# Substitutions in a nanobody against RlmH

The target was the archaeal 23S rRNA (pseudouridine(1915)-N(3))-methyltransferase RlmH.

Target sequence: MIRVLFLGKTKEKFISSGIDEYFKRLKRFTKLEIVEVKSLDMDYKDDFVMVFDINGRLYSSEELASTIKNIENKNITIILGDESGIPELVKKKADLIISLSRMTFTHELARLLIMEQLYRSFTIINNLKYHK

Starting nanobody, numbered sequentially along the chain: EVQLVESGGGTVQPGGSLRLSCEVSGTILNIAVMGWDRQAPGKQRELVATITSVGKKIYADSVKGRFAISRDKDKNTVYLEMNNLKPEDTAVYYCDVLYMDALTGEIEESWGQGTQVTVSS

Co-folded model of the target and the binder:
Amino acid sequence: MIRVLFLGKTKEKFISSGIDEYFKRLKRFTKLEIVEVKSLDMDYKDDFVMVFDINGRLYSSEELASTIKNIENKNITIILGDESGIPELVKKKADLIISLSRMTFTHELARLLIMEQLYRSFTIINNLKYHK
Amino acid sequence: EVQLVESGGGTVQPGGSLRLSCEVSGTILNIAVMGWDRQAPGKQRELVATITSVGKKIYADSVKGRFAISRDKDKNTVYLEMNNLKPEDTAVYYCDVLYMDALTGEIEESWGQGTQVTVSS
């Protein structure tokens, strides 16, 4: 099971539509839920917690796919913050803190990019040549 | 492009069993996912089960423990064993494939025409 937490609602229509498209594709590869939360102050239990943050380690698409493949037997919680970022207490609970890119994106565009990268990860895992 | 040929549908009594099969042929480089959706009258199409190229299986909660998906890689065929069937399982069942097309080089999703499953009380 992969659970993706977004801090706050996705407001941009084109972003929410894109997220919905990748969600539809992804549910063919894995059990997936997306949850828009008001607070990240919660119990993550025994989940593998992956935080996406600008100060995280920079991952290639291949590194992300390899990581997901290696932890696929666990419950995974993926966390994206709002425009204010991720609280330090939440980062302390993370098993991995990852960066999308050296470039800066809006928090909603980052949501769409994470969904695309998750899809890309599963295409790599399943030997589709989507990733070039 | 691909052709999907579904078979195994029909009418059964509650508690009965059916085995659906779907053979996929065409211009395929590889298949990432095969699976089954269903659509009951007046309802939205819903995922029933999928099997990935690495053997991972995913079931809708409503069918978990009653249905089993499998594939035959040699024939590009996916099966759905449906046991302990209930009236709410009545629907058109669609075979689904996510694959890389050899002619276009693109990832494509294709569905069959569907096979009717009716569980009459």
């Amino acid at each position: 099971m992969i659970r993706v937490l977004f801090l706050g609602k996705t407001k941009e229509k084109f972003i929410s539509s894109g997220i919905d498209e990748y969600f539809k594709r992804l549910k063919r590869f894995t059990k997936l839920e997306i949850v828009e939360v008001k607070s990240l102050d919660m119990d993550y239990k025994d989940d593998f917690v992956m935080v996406f943050d600008i100060n995280g380690r920079l991952y290639s698409s291949e590194e992300l796919a390899s990581t997901i493949k290696n932890i696929e037997n666990k419950n995974i919680t993926i966390i994206l913050g709002d425009e204010s970022g991720i609280p330090e207490l939440v980062k302390k609970k993370a098993d991995l803190i990852i960066s999308l890119s050296r470039m800066t994106f809006t928090h909603e565009l980052a949501r769409l990019l994470i969904m695309e990268q998750l899809y890309r990860s599963f295409t790599i895992i399943n030997n589709l040549k989507y990733h070039k | 492009e691909v052709q999907l040929v579904e078979s195994g549908g029909g009418t059964v009594q509650p508690g009965g069993s059916l085995r659906l099969s779907c053979e996929v042929s065409g211009t395929i480089l590889n298949i990432a996912v095969m699976g089954w959706d269903r659509q009951a009258p007046g309802k939205q199409r819903e995922l029933v089960a999928t099997i990935t190229s690495v053997g991972k299986k995913i079931y809708a909660d409503s069918v978990k423990g009653r249905f089993a998906i499998s594939r035959d890689k040699d024939k590009n065929t996916v099966y759905l064993e449906m046991n302990n069937l209930k009236p709410e399982d009545t629907a058109v069942y669609y075979c689904d494939v996510l694959y890389m097309d050899a002619l276009t080089g693109e990832i494509e999703e294709s569905w069959g025409q569907g096979t009717q499953v009716t569980v009459s009380s």

All structures and effects on binding were computed rather than measured, reflecting how a structure prediction model judged each interface.

## N30->F

In the nanobody's CDR1, N30 hydrogen-bonded to the backbone of target N127. N30->F weakened predicted binding, so the starting sequence remained the template. The variant could not be placed reliably on the target, leaving the cause uncertain, although a phenyl ring cannot supply that hydrogen bond.

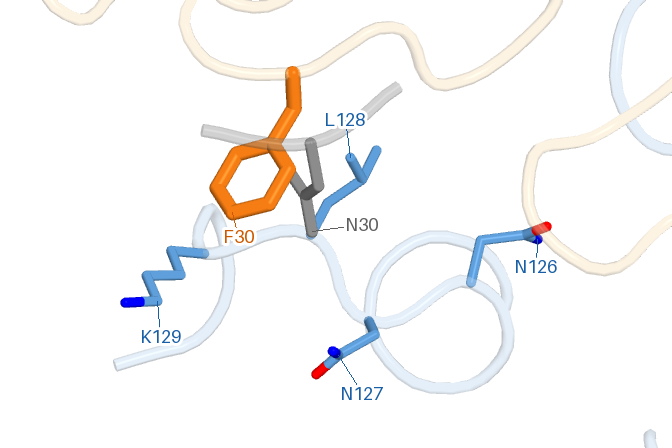
N30->F with target N126, N127, L128 and K129, showing the old side chain in gray, the new one in orange and target residues in blue. Throughout, dashed lines are the polar contacts of just the one model drawn; the text goes by what most predictions agree on, which may be fewer bonds.

## I58->V/M100->Q/L103->D

I58 in CDR2 rested against target F29, T30 and K31. In CDR3, M100 touched target K129, while L103 had no lasting partner. Introducing I58->V/M100->Q/L103->D gave tighter predicted binding, and this design became the template.

Q100 kept the K129 contact and added a hydrogen bond to its backbone. V58 touched only T30 and K31, and D103 remained free. Binder S53 and K56 lost their bonds to the target backbone. The glutamine bond may have helped, but no substitution was tested alone.

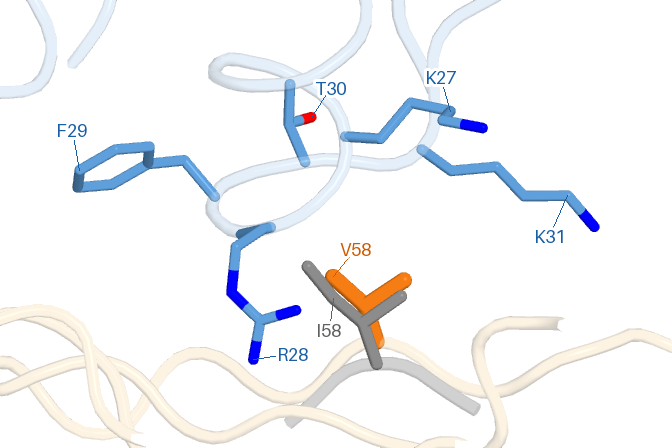
I58->V with target K27, R28, F29, T30 and K31.

## A32->T

A32 in CDR1 lay against target F29 and L128. Compared with the template, the A32->T variant ranked far lower for predicted binding and was dropped. No dependable structure emerged, but the branched, polar threonine plausibly fitted poorly beside these hydrophobic residues.

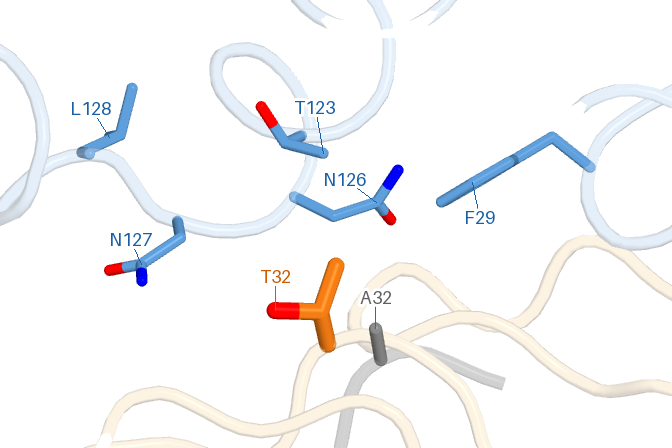
A32->T with target F29, T123, N126, N127 and L128.

## A32->G

A32->G removed the methyl group that touched target F29 and L128. It improved predicted binding and was carried forward.

G32 only grazed target N126 and L128, but in CDR2, T52 gained a hydrogen bond to N126 and S53 regained its bond to that residue's backbone. Glycine may have let the loops settle closer, so that giving up a local contact improved others.

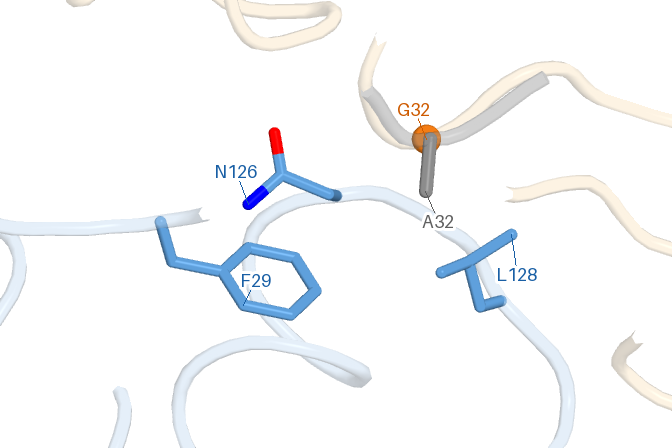
A32->G with target F29, N126 and L128.

## N30->F/K56->R/I107->T

Binder N30 bonded to the backbone of target N127, K56 in CDR2 touched and hydrogen-bonded to target T30, and I107 in CDR3 leaned on target L128 and Y130. With N30->F/K56->R/I107->T, modelled binding became much looser, and the template was kept.

F30 lay against N127 and L128 without the hydrogen bond. R56 bonded to T30 and the backbone of target E72, while T107 exchanged hydrophobic packing for a bond to the backbone of target K129. N30->F had been unfavorable alone and probably contributed, but the other effects could not be separated.

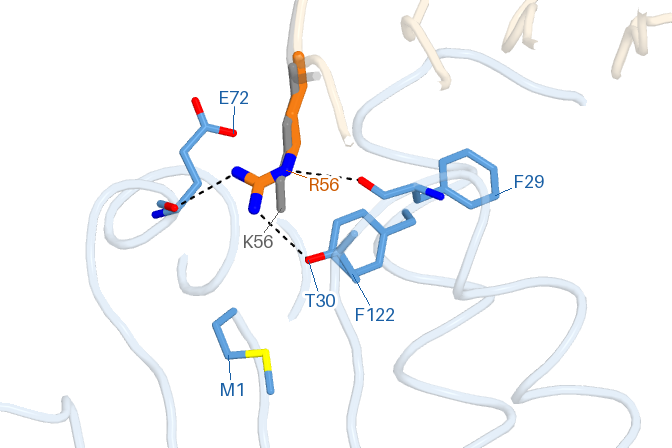
K56->R with target M1, F29, T30, E72 and F122.

## G32->L/K56->R

Binder G32 lightly brushed target N126 and L128, and K56 bonded to target T30. Against the template, G32->L/K56->R ranked far lower for computed binding and was set aside.

L32 reached target F29, T123 and N126, while R56 kept the T30 bond and formed a salt bridge with target E72. However, binder L98 and I107 lost target L128, and I107 also lost Y130. Bulk at position 32 may have displaced CDR3, in keeping with the threonine result, although arginine could have shared the blame.

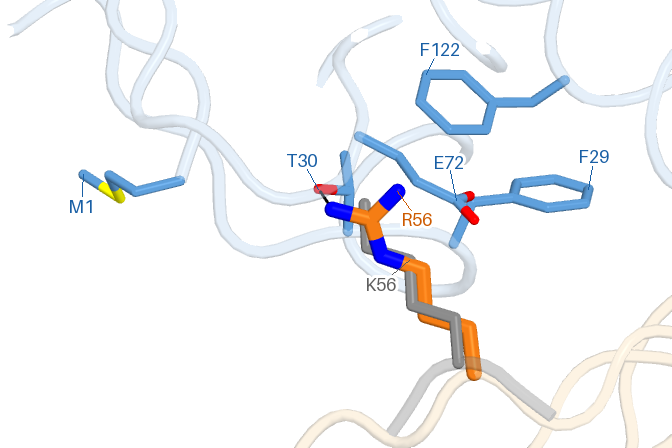
K56->R beside target M1, F29, T30, E72 and F122.

## G32->F/L98->Y

Binder G32 skimmed target N126 and L128, while L98 in CDR3 sat against target F29 and L128. G32->F/L98->Y greatly weakened predicted binding and was not retained. The modelled complex was too uncertain to assign contacts. Crowding seemed likely, since both aromatic rings were introduced near L128.

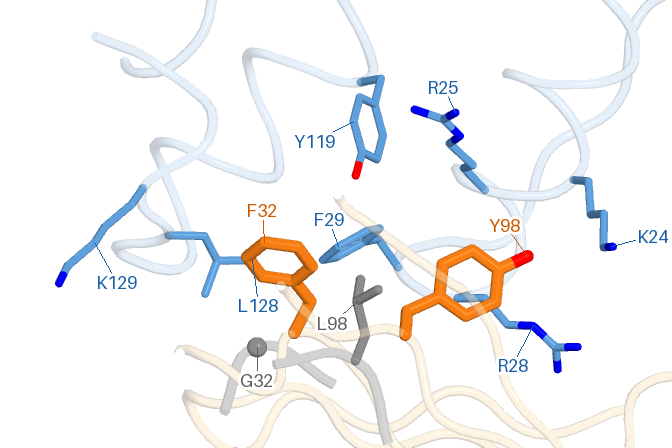
L98->Y and G32->F with target K24, R25, R28, F29, Y119, L128 and K129.

## T50->V

T50 in CDR2 lay against target R28 and hydrogen-bonded to its backbone. Introducing T50->V gave looser predicted binding, so threonine stayed.

V50 still touched R28 but made no hydrogen bond. Valine has nearly the shape of threonine, with a methyl replacing the hydroxyl, so the comparison pointed to the hydroxyl as the useful feature.

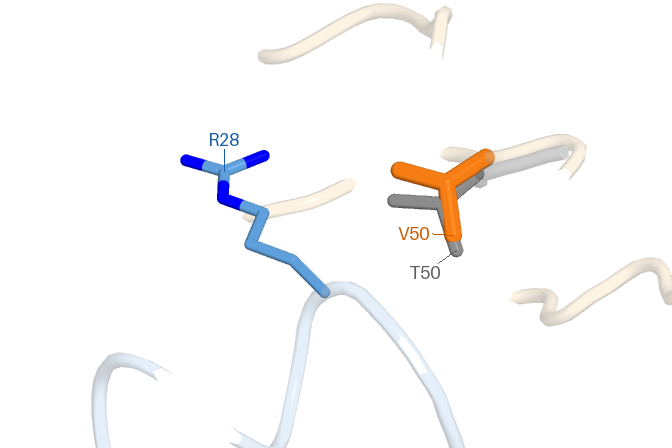
T50->V with target R28.

## K56->L/D96->E

Binder K56 bonded to target T30, and D96 in CDR3 formed a salt bridge with target R28. The K56->L/D96->E variant ranked below the template for predicted binding and was discarded.

L56 lost T30 and made only glancing contact with target F29 and E72. E96 kept the salt bridge and pressed against R28, but binder T52 and S53 each lost hydrogen bonding to target N126. Either the missing lysine amine or the longer acid could have shifted CDR2.

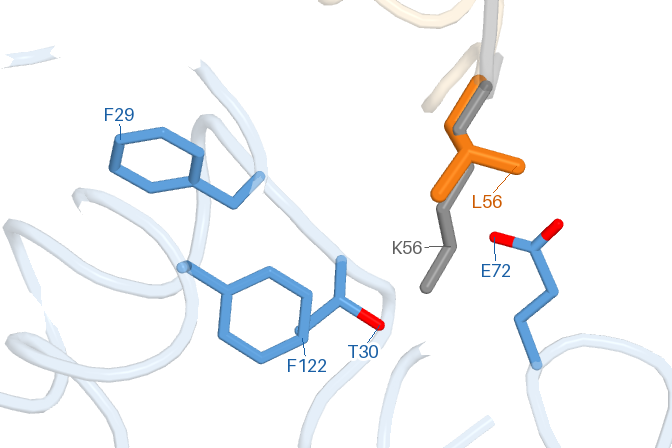
K56->L with target F29, T30, E72 and F122.

## S53->A/L98->I

Binder S53 hydrogen-bonded to target N126 through both its backbone and its side chain, and L98 contacted target F29 and L128. S53->A/L98->I improved predicted binding, giving a new template.

A53 kept the backbone bond and nestled against N126, and neighboring binder V54 gained its own backbone bond to that residue. I98 now lay against target R28. Main-chain bonding apparently made the serine hydroxyl dispensable, though either substitution could have produced the gain.

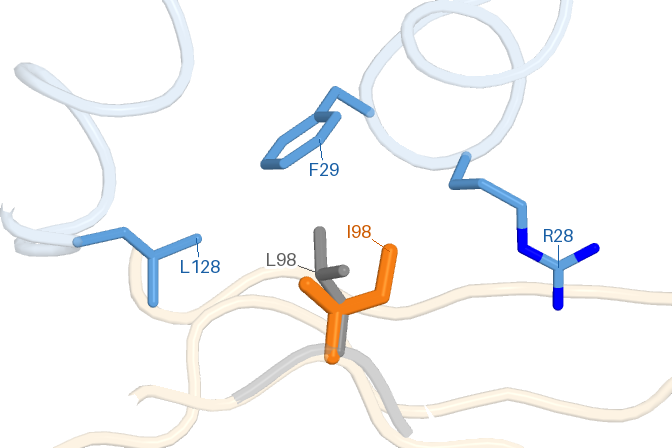
L98->I with target R28, F29 and L128.

## K56->N

In this template, K56 hydrogen-bonded to target T30 and touched both T30 and E72. When K56->N was introduced, predicted binding held about steady, and lysine was retained.

N56 bonded instead to the backbone of target F29, and binder N30 gained packing against target N127. One polar contact seemed to compensate for another, suggesting that positive charge was not essential here.

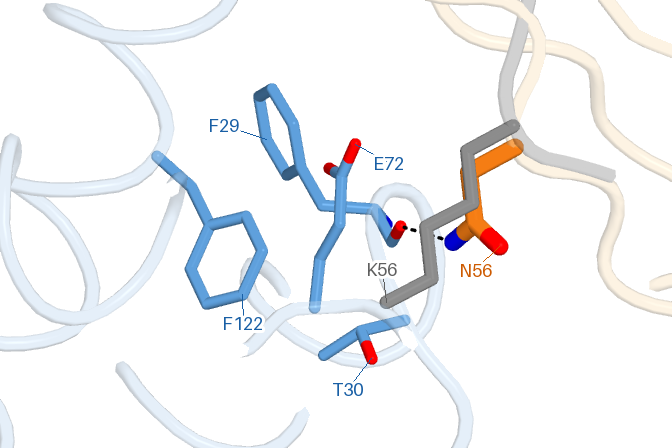
K56->N with target F29, T30, E72 and F122.

## A53->Q/I98->Q

Binder A53 held target N126 through packing and a backbone bond, and I98 rested on target R28. Relative to the template, A53->Q/I98->Q ranked lower for modelled binding and was dropped.

Q53 preserved the N126 contacts and added a hydrogen bond to target N127. Q98 left R28, touched target F29 and bonded to target Y119. The added bonds may not have repaid the cost of stripping water from the amides and losing the R28 packing.

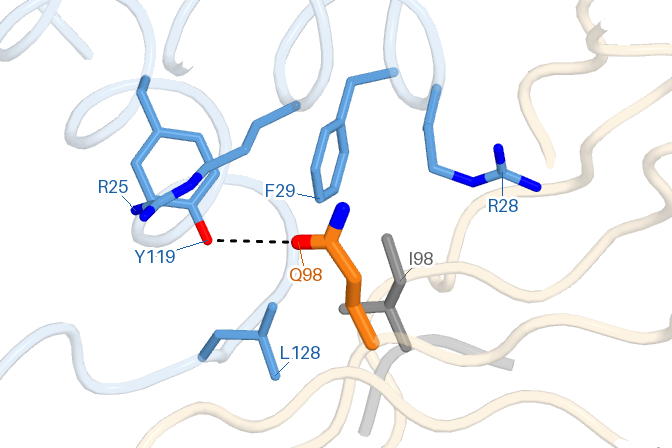
I98->Q with target R25, R28, F29, Y119 and L128.

## D96->N/Q100->L

Binder D96 touched target R28 and formed a salt bridge with it, while Q100 lay along target K129 and bonded to its backbone. D96->N/Q100->L improved predicted binding, and both substitutions entered the template.

N96 stayed against R28, now with a hydrogen bond, and L100 moved onto target L128 and Y130. Binder L29 gained contact with Y130 as I107 lost it, and N30 packed against target N127. Leucine plausibly suited this hydrophobic patch, while binder D37 and E109 still balanced the charge of R28. Neither substitution was isolated.

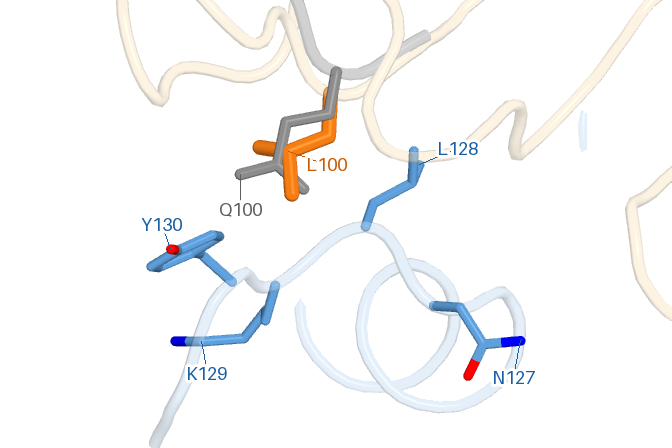
Q100->L with target N127, L128, K129 and Y130.

## N30->Q/V54->H/N96->W

Binder N30 bonded to the backbone of target N127, V54 touched target I125 and bonded to N126, and N96 bonded to target R28. Introducing N30->Q/V54->H/N96->W gave much looser predicted binding, leaving the template unchanged.

Q30 and W96 touched their former partners without hydrogen bonds, and H54 switched to bonding with target E72. Binder V33 and L47 lost R28, and T50 lost its bond to the R28 backbone. New contacts from binder K56, V58 and W111 evidently did not compensate. Tryptophan may have disrupted the site around R28, though all three substitutions removed hydrogen bonds.

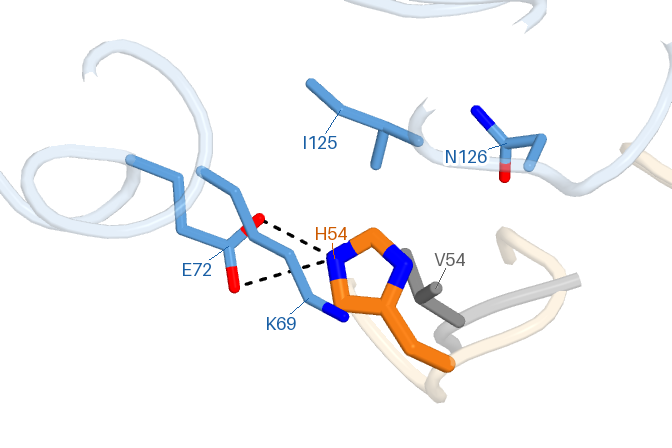
V54->H with target K69, E72, I125 and N126.

## V33->I/Y59->F

V33 in CDR1 sat against target R28 and F29, while Y59 in CDR2 scarcely reached target K31. The V33->I/Y59->F variant ranked below the template for predicted binding and was not adopted.

Both new residues kept the same partners, but binder I98 lost R28. The larger isoleucine may have nudged I98 aside, although an effect of removing the tyrosine hydroxyl could not be excluded.

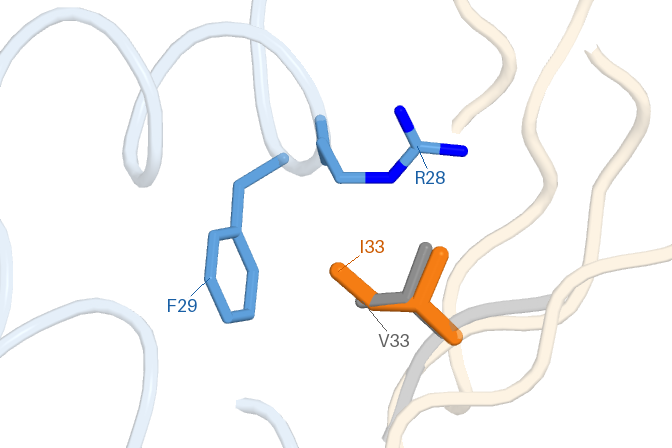
V33->I with target R28 and F29.

## A32->G/S53->A/I58->V/D96->N/L98->I/M100->L/L103->D

The best design overall was the template established by D96->N/Q100->L. It ranked far above the starting nanobody for predicted binding, and its interface was modelled with confidence.

Final sequence: EVQLVESGGGTVQPGGSLRLSCEVSGTILNIGVMGWDRQAPGKQRELVATITAVGKKVYADSVKGRFAISRDKDKNTVYLEMNNLKPEDTAVYYCNVIYLDADTGEIEESWGQGTQVTVSS

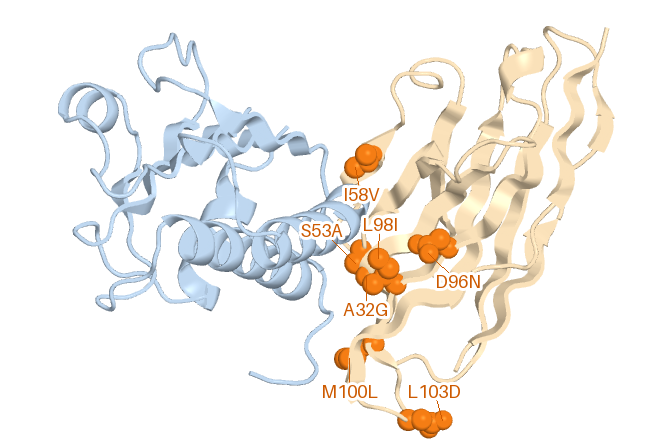
The whole final complex, with the target in pale blue, the binder in pale orange and side chains that differ from the start as orange spheres.

The predictions favored a binder that surrounded target R28 with acids at D37 and E109, aliphatic side chains at V33, L47 and I98, a hydroxyl at T50 and a compact polar residue at position 96. Nearby, binder D61 paired with target K31, and position 56 accepted either lysine or asparagine.

Along target N126 to Y130, the favored arrangement combined hydrogen bonds from binder N30, T52 and the backbones of A53 and V54 with hydrophobic packing by L29, L100 and I107. Glycine was preferred at position 32.

Single substitutions argued against threonine at 32, phenylalanine at 30 and loss of the hydroxyl at 50. Combined substitutions warned, less conclusively, against added bulk at 32, 33 or 96, polar side chains at 98, and arginine or leucine at 56. In general, the predictions disfavored new contacts made at the expense of the fit around target R28, N126 and L128.